Designing a minibinder for a Streptomycetaceae tetratricopeptide repeat protein

The site on this tetratricopeptide repeat protein from Streptomycetaceae posed a mixed chemical problem. Arginines and other polar groups, which are costly to strip of water, lay among small nonpolar side chains, spread over helices, loops and a proline-containing tail. All structures and binding effects described here were computed, and none was measured.

The target sequence, possibly one domain of the protein, was: MVGIQGVTWNERLHYASRLFKSQHFRAASRVFADLVAAEPRSLDLRMLLACSYYNAAQLTLAEAELRQVLHAAPGHASAHLALARVLERRHRWSESAPHMRIADSMTARDLLALRHPVDSPPRLAA

The 90-residue starting binder was: MTIEEALDKILEKVPSKEWREKFKKKELERFENGDPELHIQELEETLADEEALKSNIDFQRGGYIPITKERLKELIEAMKEEVKKAKEKQ

Modelled complex:
Amino acid sequence: MVGIQGVTWNERLHYASRLFKSQHFRAASRVFADLVAAEPRSLDLRMLLACSYYNAAQLTLAEAELRQVLHAAPGHASAHLALARVLERRHRWSESAPHMRIADSMTARDLLALRHPVDSPPRLAA
Amino acid sequence: MTIEEALDKILEKVPSKEWREKFKKKELERFENGDPELHIQELEETLADEEALKSNIDFQRGGYIPITKERLKELIEAMKEEVKKAKEKQ
């Protein structure tokens, strides 16, 4: 922990953000998890953690973090959108629909933080 | 085998050339952005994580891409060989 404590909070956040932007989502999630543990009430950090988990396909972890955001901020549009996407990837379509409707009625600022469906392969039998 | 050859085998049954090229471009960007060794580590962690592997294979929801553990292992080995070759030129 001394090596981590010898790096400023802003340097740790910058490092996690660079990992995320470089698409090293598992590594980013580990650093964001440490940051969330140090600042557990930061919904912005928790959203970044959830998006890292989502993009790393750690969907159970992503869902847990998003539900914590929504518990603290039920009107959080980006969390509703992200949870809808998690639930879709988990094939829980009926549970996803209400969250998608809420997100559509609000501003969804973090849409670009999630993998776009273009990463999904086309159906083989067109 | 090169990284692109390993990706081509993963994508061999995907009919859309445009989609295949986009997928390959994104995967190469992930390998080259930041740290190639870290990307290899993350793919190995995915290979060992059944939920993550199923979710990535579920890109193929309804049968889009038949990605197997064997194909992913081949990709990882191609990436490791590329890193090894780069280090040997130092």

Each mutant was made from, and compared with, the best design up to that point, called the working design.

The first mutant combined p.Arg30Lys in helix 2 with p.His39Asp in helix 3 and was expected to be a stronger binder. The binder's Arg30 had hydrogen-bonded to target Gln23 but sat near the like charge of target Arg115. In a shifted pose, Lys30 rested against target Gln23 and His24 without that close approach. Asp39 formed a hydrogen bond with His24, which His39 had only grazed. Either change could have helped, and both passed into the working design.

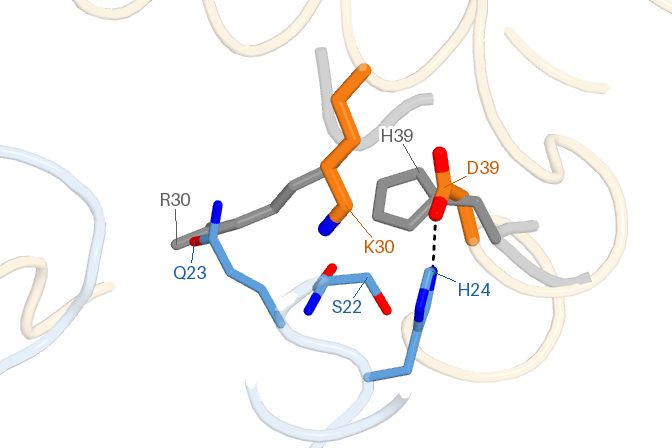
p.Arg30Lys and p.His39Asp near target Gln23 and His24, with the old binder overlaid on the new pose, old side chains gray, new ones orange and target residues blue. Here and below, any dashes link polar atoms that lie close in one sampled model; the description keeps to bonds found in a majority of the models.

Next, p.Phe23Val in helix 2 and p.Ala48Glu in helix 3 were together predicted to improve binding. Phe23 had scarcely reached target Val118, whereas the smaller valine settled against Pro122 and Arg123 of the target's tail. Position 48 had no lasting target contact in either form. The pose moved, giving hydrogen bonds from binder Ser55 to the backbone of target Arg89 and from binder Tyr64 to target Tyr54, but bringing binder Arg61 near target Arg85. Valine's fit was the more visible explanation, though it was not tested alone. Both mutations were kept.

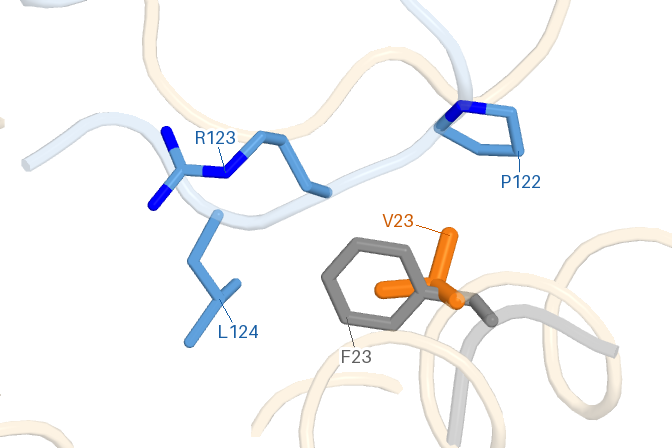
p.Phe23Val beside target Pro122, Arg123 and Leu124, with the old binder overlaid on the new pose.

The loop mutation p.Arg61Asp was expected to enhance affinity. Aspartate only brushed target Val118, but it removed the positive charge facing target Arg85, so relief of repulsion was the likely benefit. Binder Ser55 traded its hydrogen bond to the Arg89 backbone for one to the side chain, binder Asp58 came against target Pro122, and Tyr64 lost its bond to Tyr54. Asp61 joined the working design.

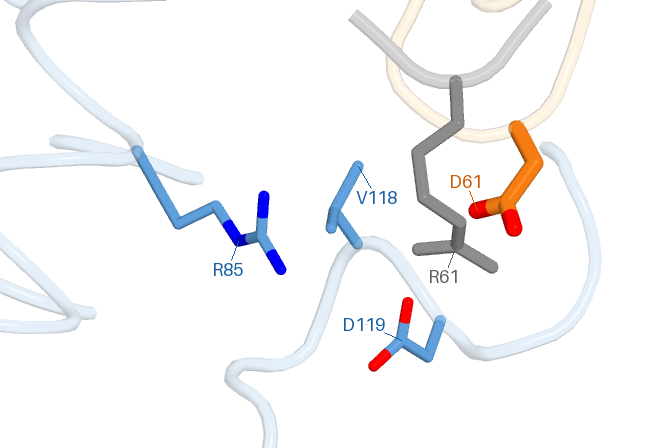
p.Arg61Asp with target Arg85, Val118 and Asp119.

Pairing p.Asp49Asn in a loop with p.Asp58Glu in strand 1 was predicted to impair binding severely. Asp49 had formed a salt bridge with target Arg26, and Asp58 had lain against target Pro122. The mutant could not be placed reliably on the target. Neutral asparagine cannot supply the charge for that bridge, although the longer glutamate may also have fitted badly. Neither was kept.

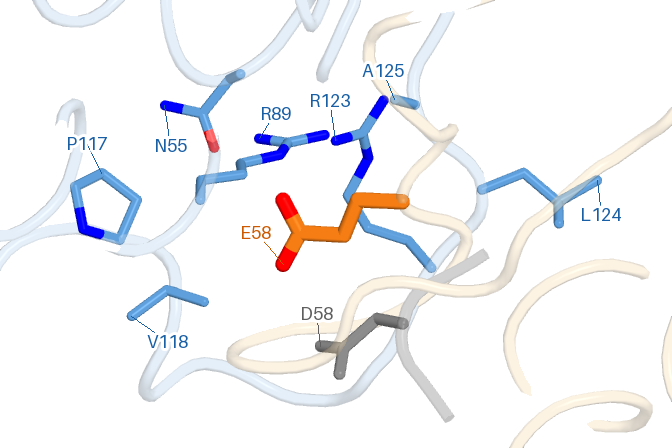
p.Asp58Glu overlaid on the earlier pose, near target Arg89, Val118 and Arg123.

With p.Glu45Lys in helix 3, the design was expected to be a much weaker binder. Glu45 had made a salt bridge with the target's Arg30, and the lysine version yielded no dependable complex. Reversing the charge presumably turned attraction into repulsion, so glutamate stayed.

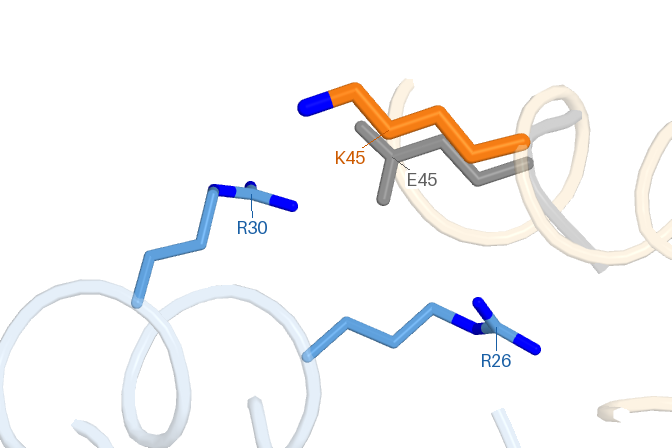
p.Glu45Lys overlaid on the earlier pose, with target Arg26 and Arg30.

The combination of p.Ile10Met in helix 1 and p.Asp49Val was expected to reduce affinity sharply and was dropped. Ile10 had made only glancing contact with target Leu124, while valine could not replace Asp49's salt bridge to Arg26. No trustworthy pose emerged. Both replacements of Asp49 thus pointed toward a need for its charge, but each came with another mutation.

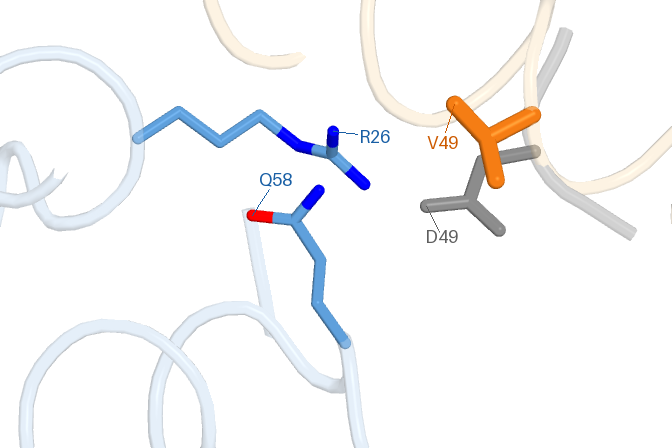
p.Asp49Val overlaid on the earlier pose, beside target Arg26 and Gln58.

A mutant carrying p.Trp19Leu in helix 2 and p.Ala52Glu in helix 4 was predicted to bind far more weakly. Trp19 had covered target Pro122, and Ala52 had sat against target Ala57. The new binding mode was uncertain. Leucine lacks the flat ring that suits proline, and glutamate may have been too large and polar for the alanine contact. Either could explain the loss, and both were discarded.

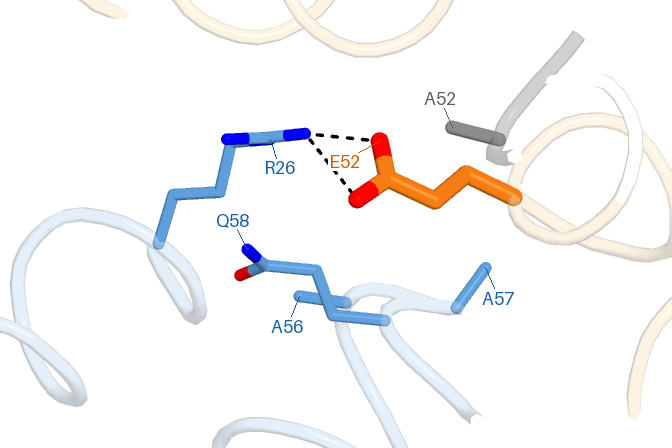
p.Ala52Glu near target Ala56, Ala57 and Gln58.

On its own, p.Ile10Glu was predicted to impair binding greatly. Losing isoleucine's marginal contact with target Leu124 hardly explained that. However, the pose shifted, binder Lys22 and Val23 left target Pro122, and binder Glu27 lost its hydrogen bond to the Leu124 backbone. Ile10 may have supported helix 2 from within the binder, a job poorly suited to a charged residue. It was retained.

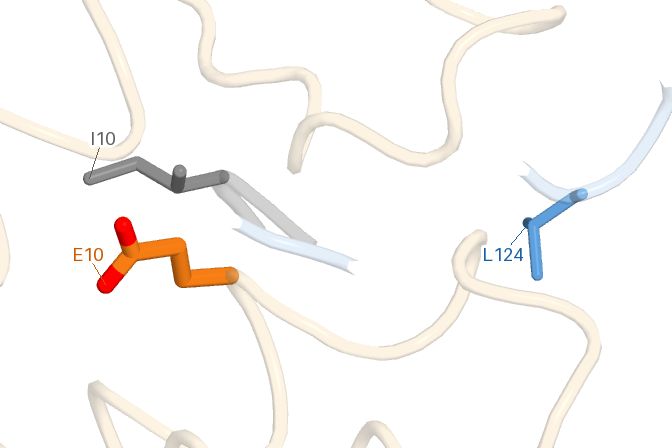
p.Ile10Glu with target Leu124.

Introducing p.Glu42Arg in helix 3 and p.Glu51Gln in helix 4 was expected to give a far weaker binder. Glu42 had lain against target His24, Arg26 and Ala126 while hydrogen-bonding to the backbone of Arg26 and Ala27. Glu51 had bonded to the backbone of target Leu59 and Thr60 and to the Thr60 side chain, and had formed a salt bridge with Arg90. Carboxylates suit such exposed backbone NH groups, whereas arginine cannot accept their hydrogen bonds and glutamine lacks the charge. The mutant had no convincing pose and was set aside.

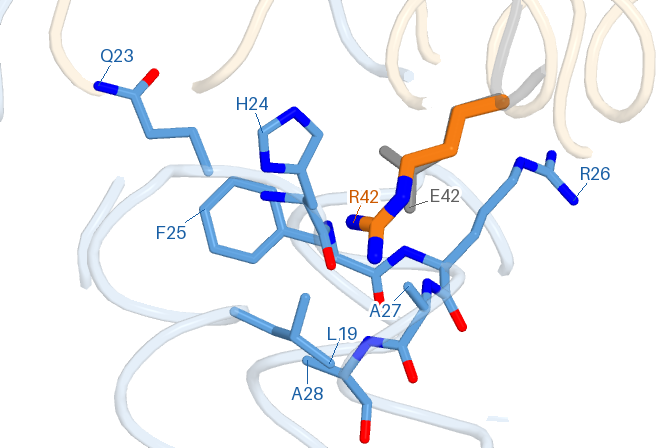
p.Glu42Arg overlaid on the earlier pose, near target His24, Arg26 and Ala27.

Together, p.Val23Tyr and p.Leu38Met were expected to reduce affinity. Tyrosine did not maintain valine's contacts with target Pro122 and Arg123. In helix 3, Met38 kept leucine's contact with target His24 but exchanged Ala27 for Leu19. As the pose moved, binder Glu45 gained contact with target Arg26, while Trp19, Lys22 and Glu27 lost interactions with the target's tail. The bulky ring may have displaced the tail, though methionine could have contributed. Neither was adopted.

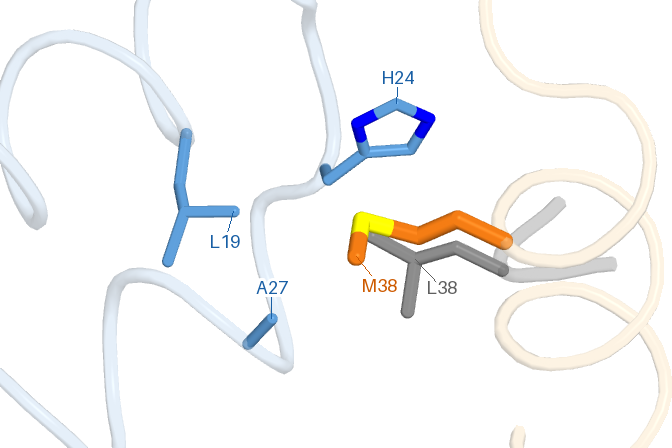
p.Leu38Met with target Leu19, His24 and Ala27.

A large loss of affinity was expected from p.Glu42Gly with p.Asp61Gly. Glycine removed the side chain that had engaged the backbone of target Arg26 and Ala27, and it also tends to destabilize helices. Asp61 had only skimmed target Val118, making position 42 the likelier cause, though the two were not separated. The complex could not be modelled with confidence, and both acids stayed.

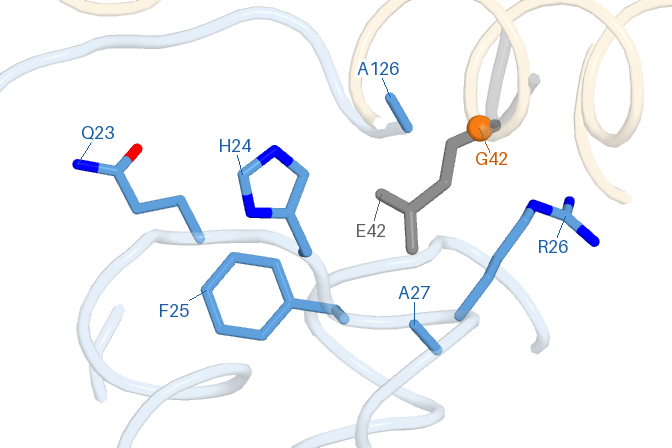
p.Glu42Gly overlaid on the earlier pose, near target His24, Arg26 and Ala27.

The mutations p.Lys30Leu and p.Glu42Gln were predicted to impair binding heavily and were not kept. Lys30 had hydrogen-bonded to the backbone of target Gln23 and lain along Gln23 and His24. Leucine cannot donate that bond, and glutamine preserved Glu42's shape without its charge. No reliable arrangement was found, and either loss might have been responsible.

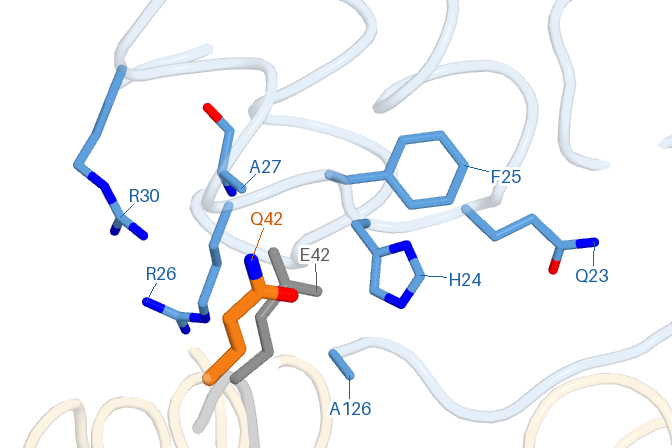
p.Glu42Gln overlaid on the earlier pose, near target His24, Arg26 and Ala27.

The mutant with p.Leu43Ile in helix 3 and p.Tyr64Phe in strand 2 was expected to be a much weaker binder. Position 43 stayed at the fringe of target Ala126. Phe64 kept tyrosine's contact with target Arg89 and added Pro117 and Arg123, while binder Trp19 reached target Pro121. Yet the shifted pose cost the Glu51 salt bridge to Arg90, the Glu27 bond to Leu124 and the Lys22 contact with Pro122. Those losses apparently outweighed the extra packing, and the working design stood.

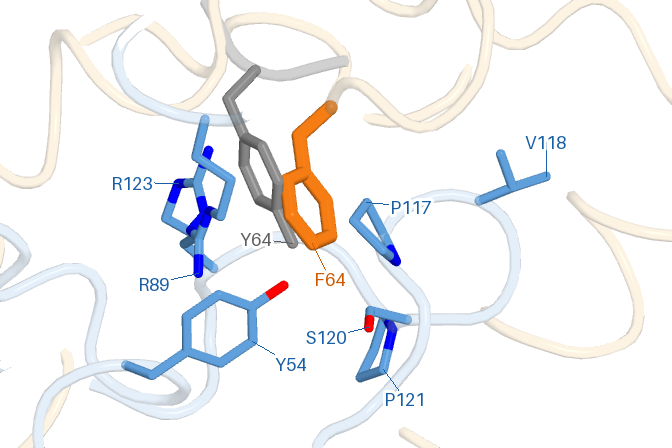
p.Tyr64Phe among target Arg89, Pro117 and Arg123.

By itself, p.Lys30Asp was expected to reduce affinity greatly, and it left the binder's placement unresolved. Aspartate is too short to reproduce lysine's packing on target Gln23 and His24, and it cannot donate a hydrogen bond to a backbone carbonyl. Together with the leucine result, this suggested a need for a long hydrogen-bond donor. Lysine remained.

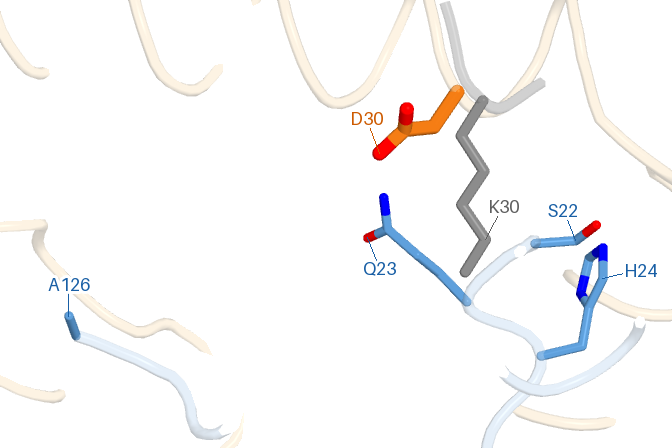
p.Lys30Asp beside target Ser22, Gln23 and His24.

Combining p.Val23Phe with p.Asp39Gln was predicted to impair binding. Phenylalanine, like tyrosine, failed to hold target Pro122 and Arg123, and Gln39 lost aspartate's hydrogen bond to target His24. In the altered pose binder Glu42 bonded to His24, but Lys22 and Glu27 let go of the tail. This again suggested a poor fit for rings at position 23, without isolating the effect. Both mutations were dropped.

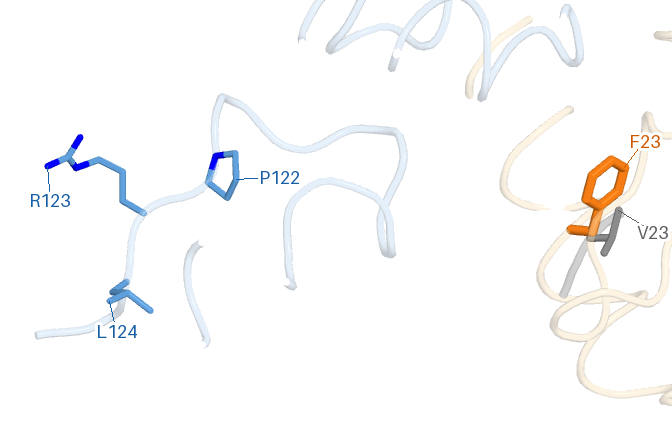
p.Val23Phe with target Pro122, Arg123 and Leu124.

With p.Glu27Gly in helix 2 and p.Glu51Val, the design was expected to be a far weaker binder. Glu27 had packed against target Leu124 and bonded to its backbone, and Glu51 had engaged target Leu59, Thr60 and Arg90. Neither replacement could make those side-chain hydrogen bonds, which plausibly explained why no credible pose was obtained. Both glutamates were retained.

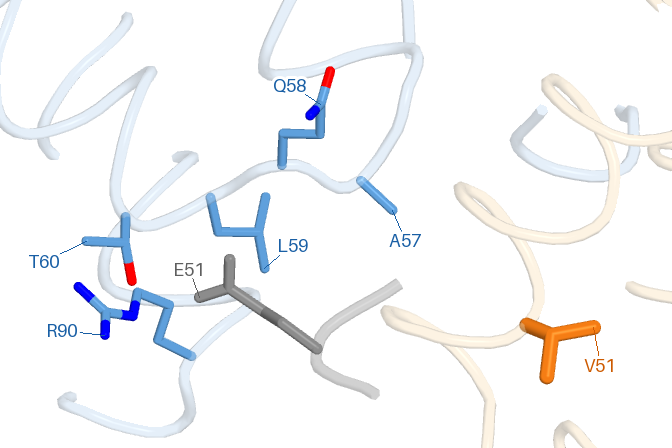
p.Glu51Val overlaid on the earlier pose, near target Leu59, Thr60 and Arg90.

The best design overall therefore carried p.Phe23Val, p.Arg30Lys, p.His39Asp, p.Ala48Glu and p.Arg61Asp. It had a confidently modelled interface and was expected to be a much stronger binder than the starting design. Its sequence was: MTIEEALDKILEKVPSKEWREKVKKKELEKFENGDPELDIQELEETLEDEEALKSNIDFQDGGYIPITKERLKELIEAMKEEVKKAKEKQ

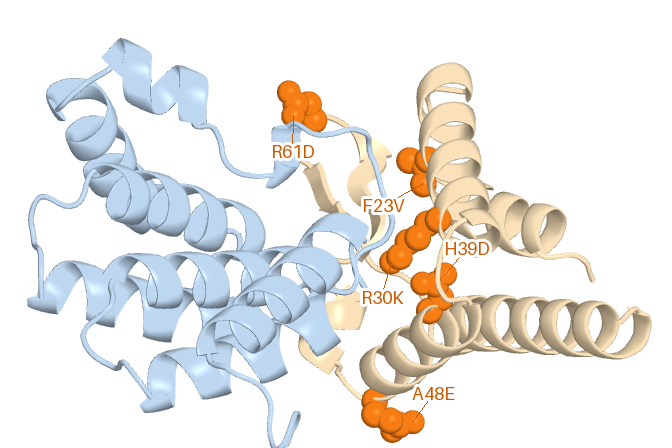
The final complex, with the target pale blue, the binder pale orange and side chains that differ from the start shown as orange spheres.

The predictions favored a binder that met this target's arginines and exposed backbone with carboxylates: Glu45 for target Arg30, Asp49 for Arg26, Glu51 for Arg90 and the Leu59 and Thr60 backbone, Glu42 for the Arg26 and Ala27 backbone, and Glu27 for the Leu124 backbone. Around target Gln23 and His24 they favored a long donor such as Lys30 and an acceptor such as Asp39. The target's tail appeared to suit the broad ring of Trp19 beside a compact Val23, and target Ala57 a small residue like Ala52.

The clearest things to avoid, each isolated by a single mutation, were positive charge at binder positions 45 and 61 and an acid at 10 or 30. Paired mutations also argued, less directly, against neutralizing the interface acids, placing aromatic rings at 23, or gaining packing at the expense of established polar contacts.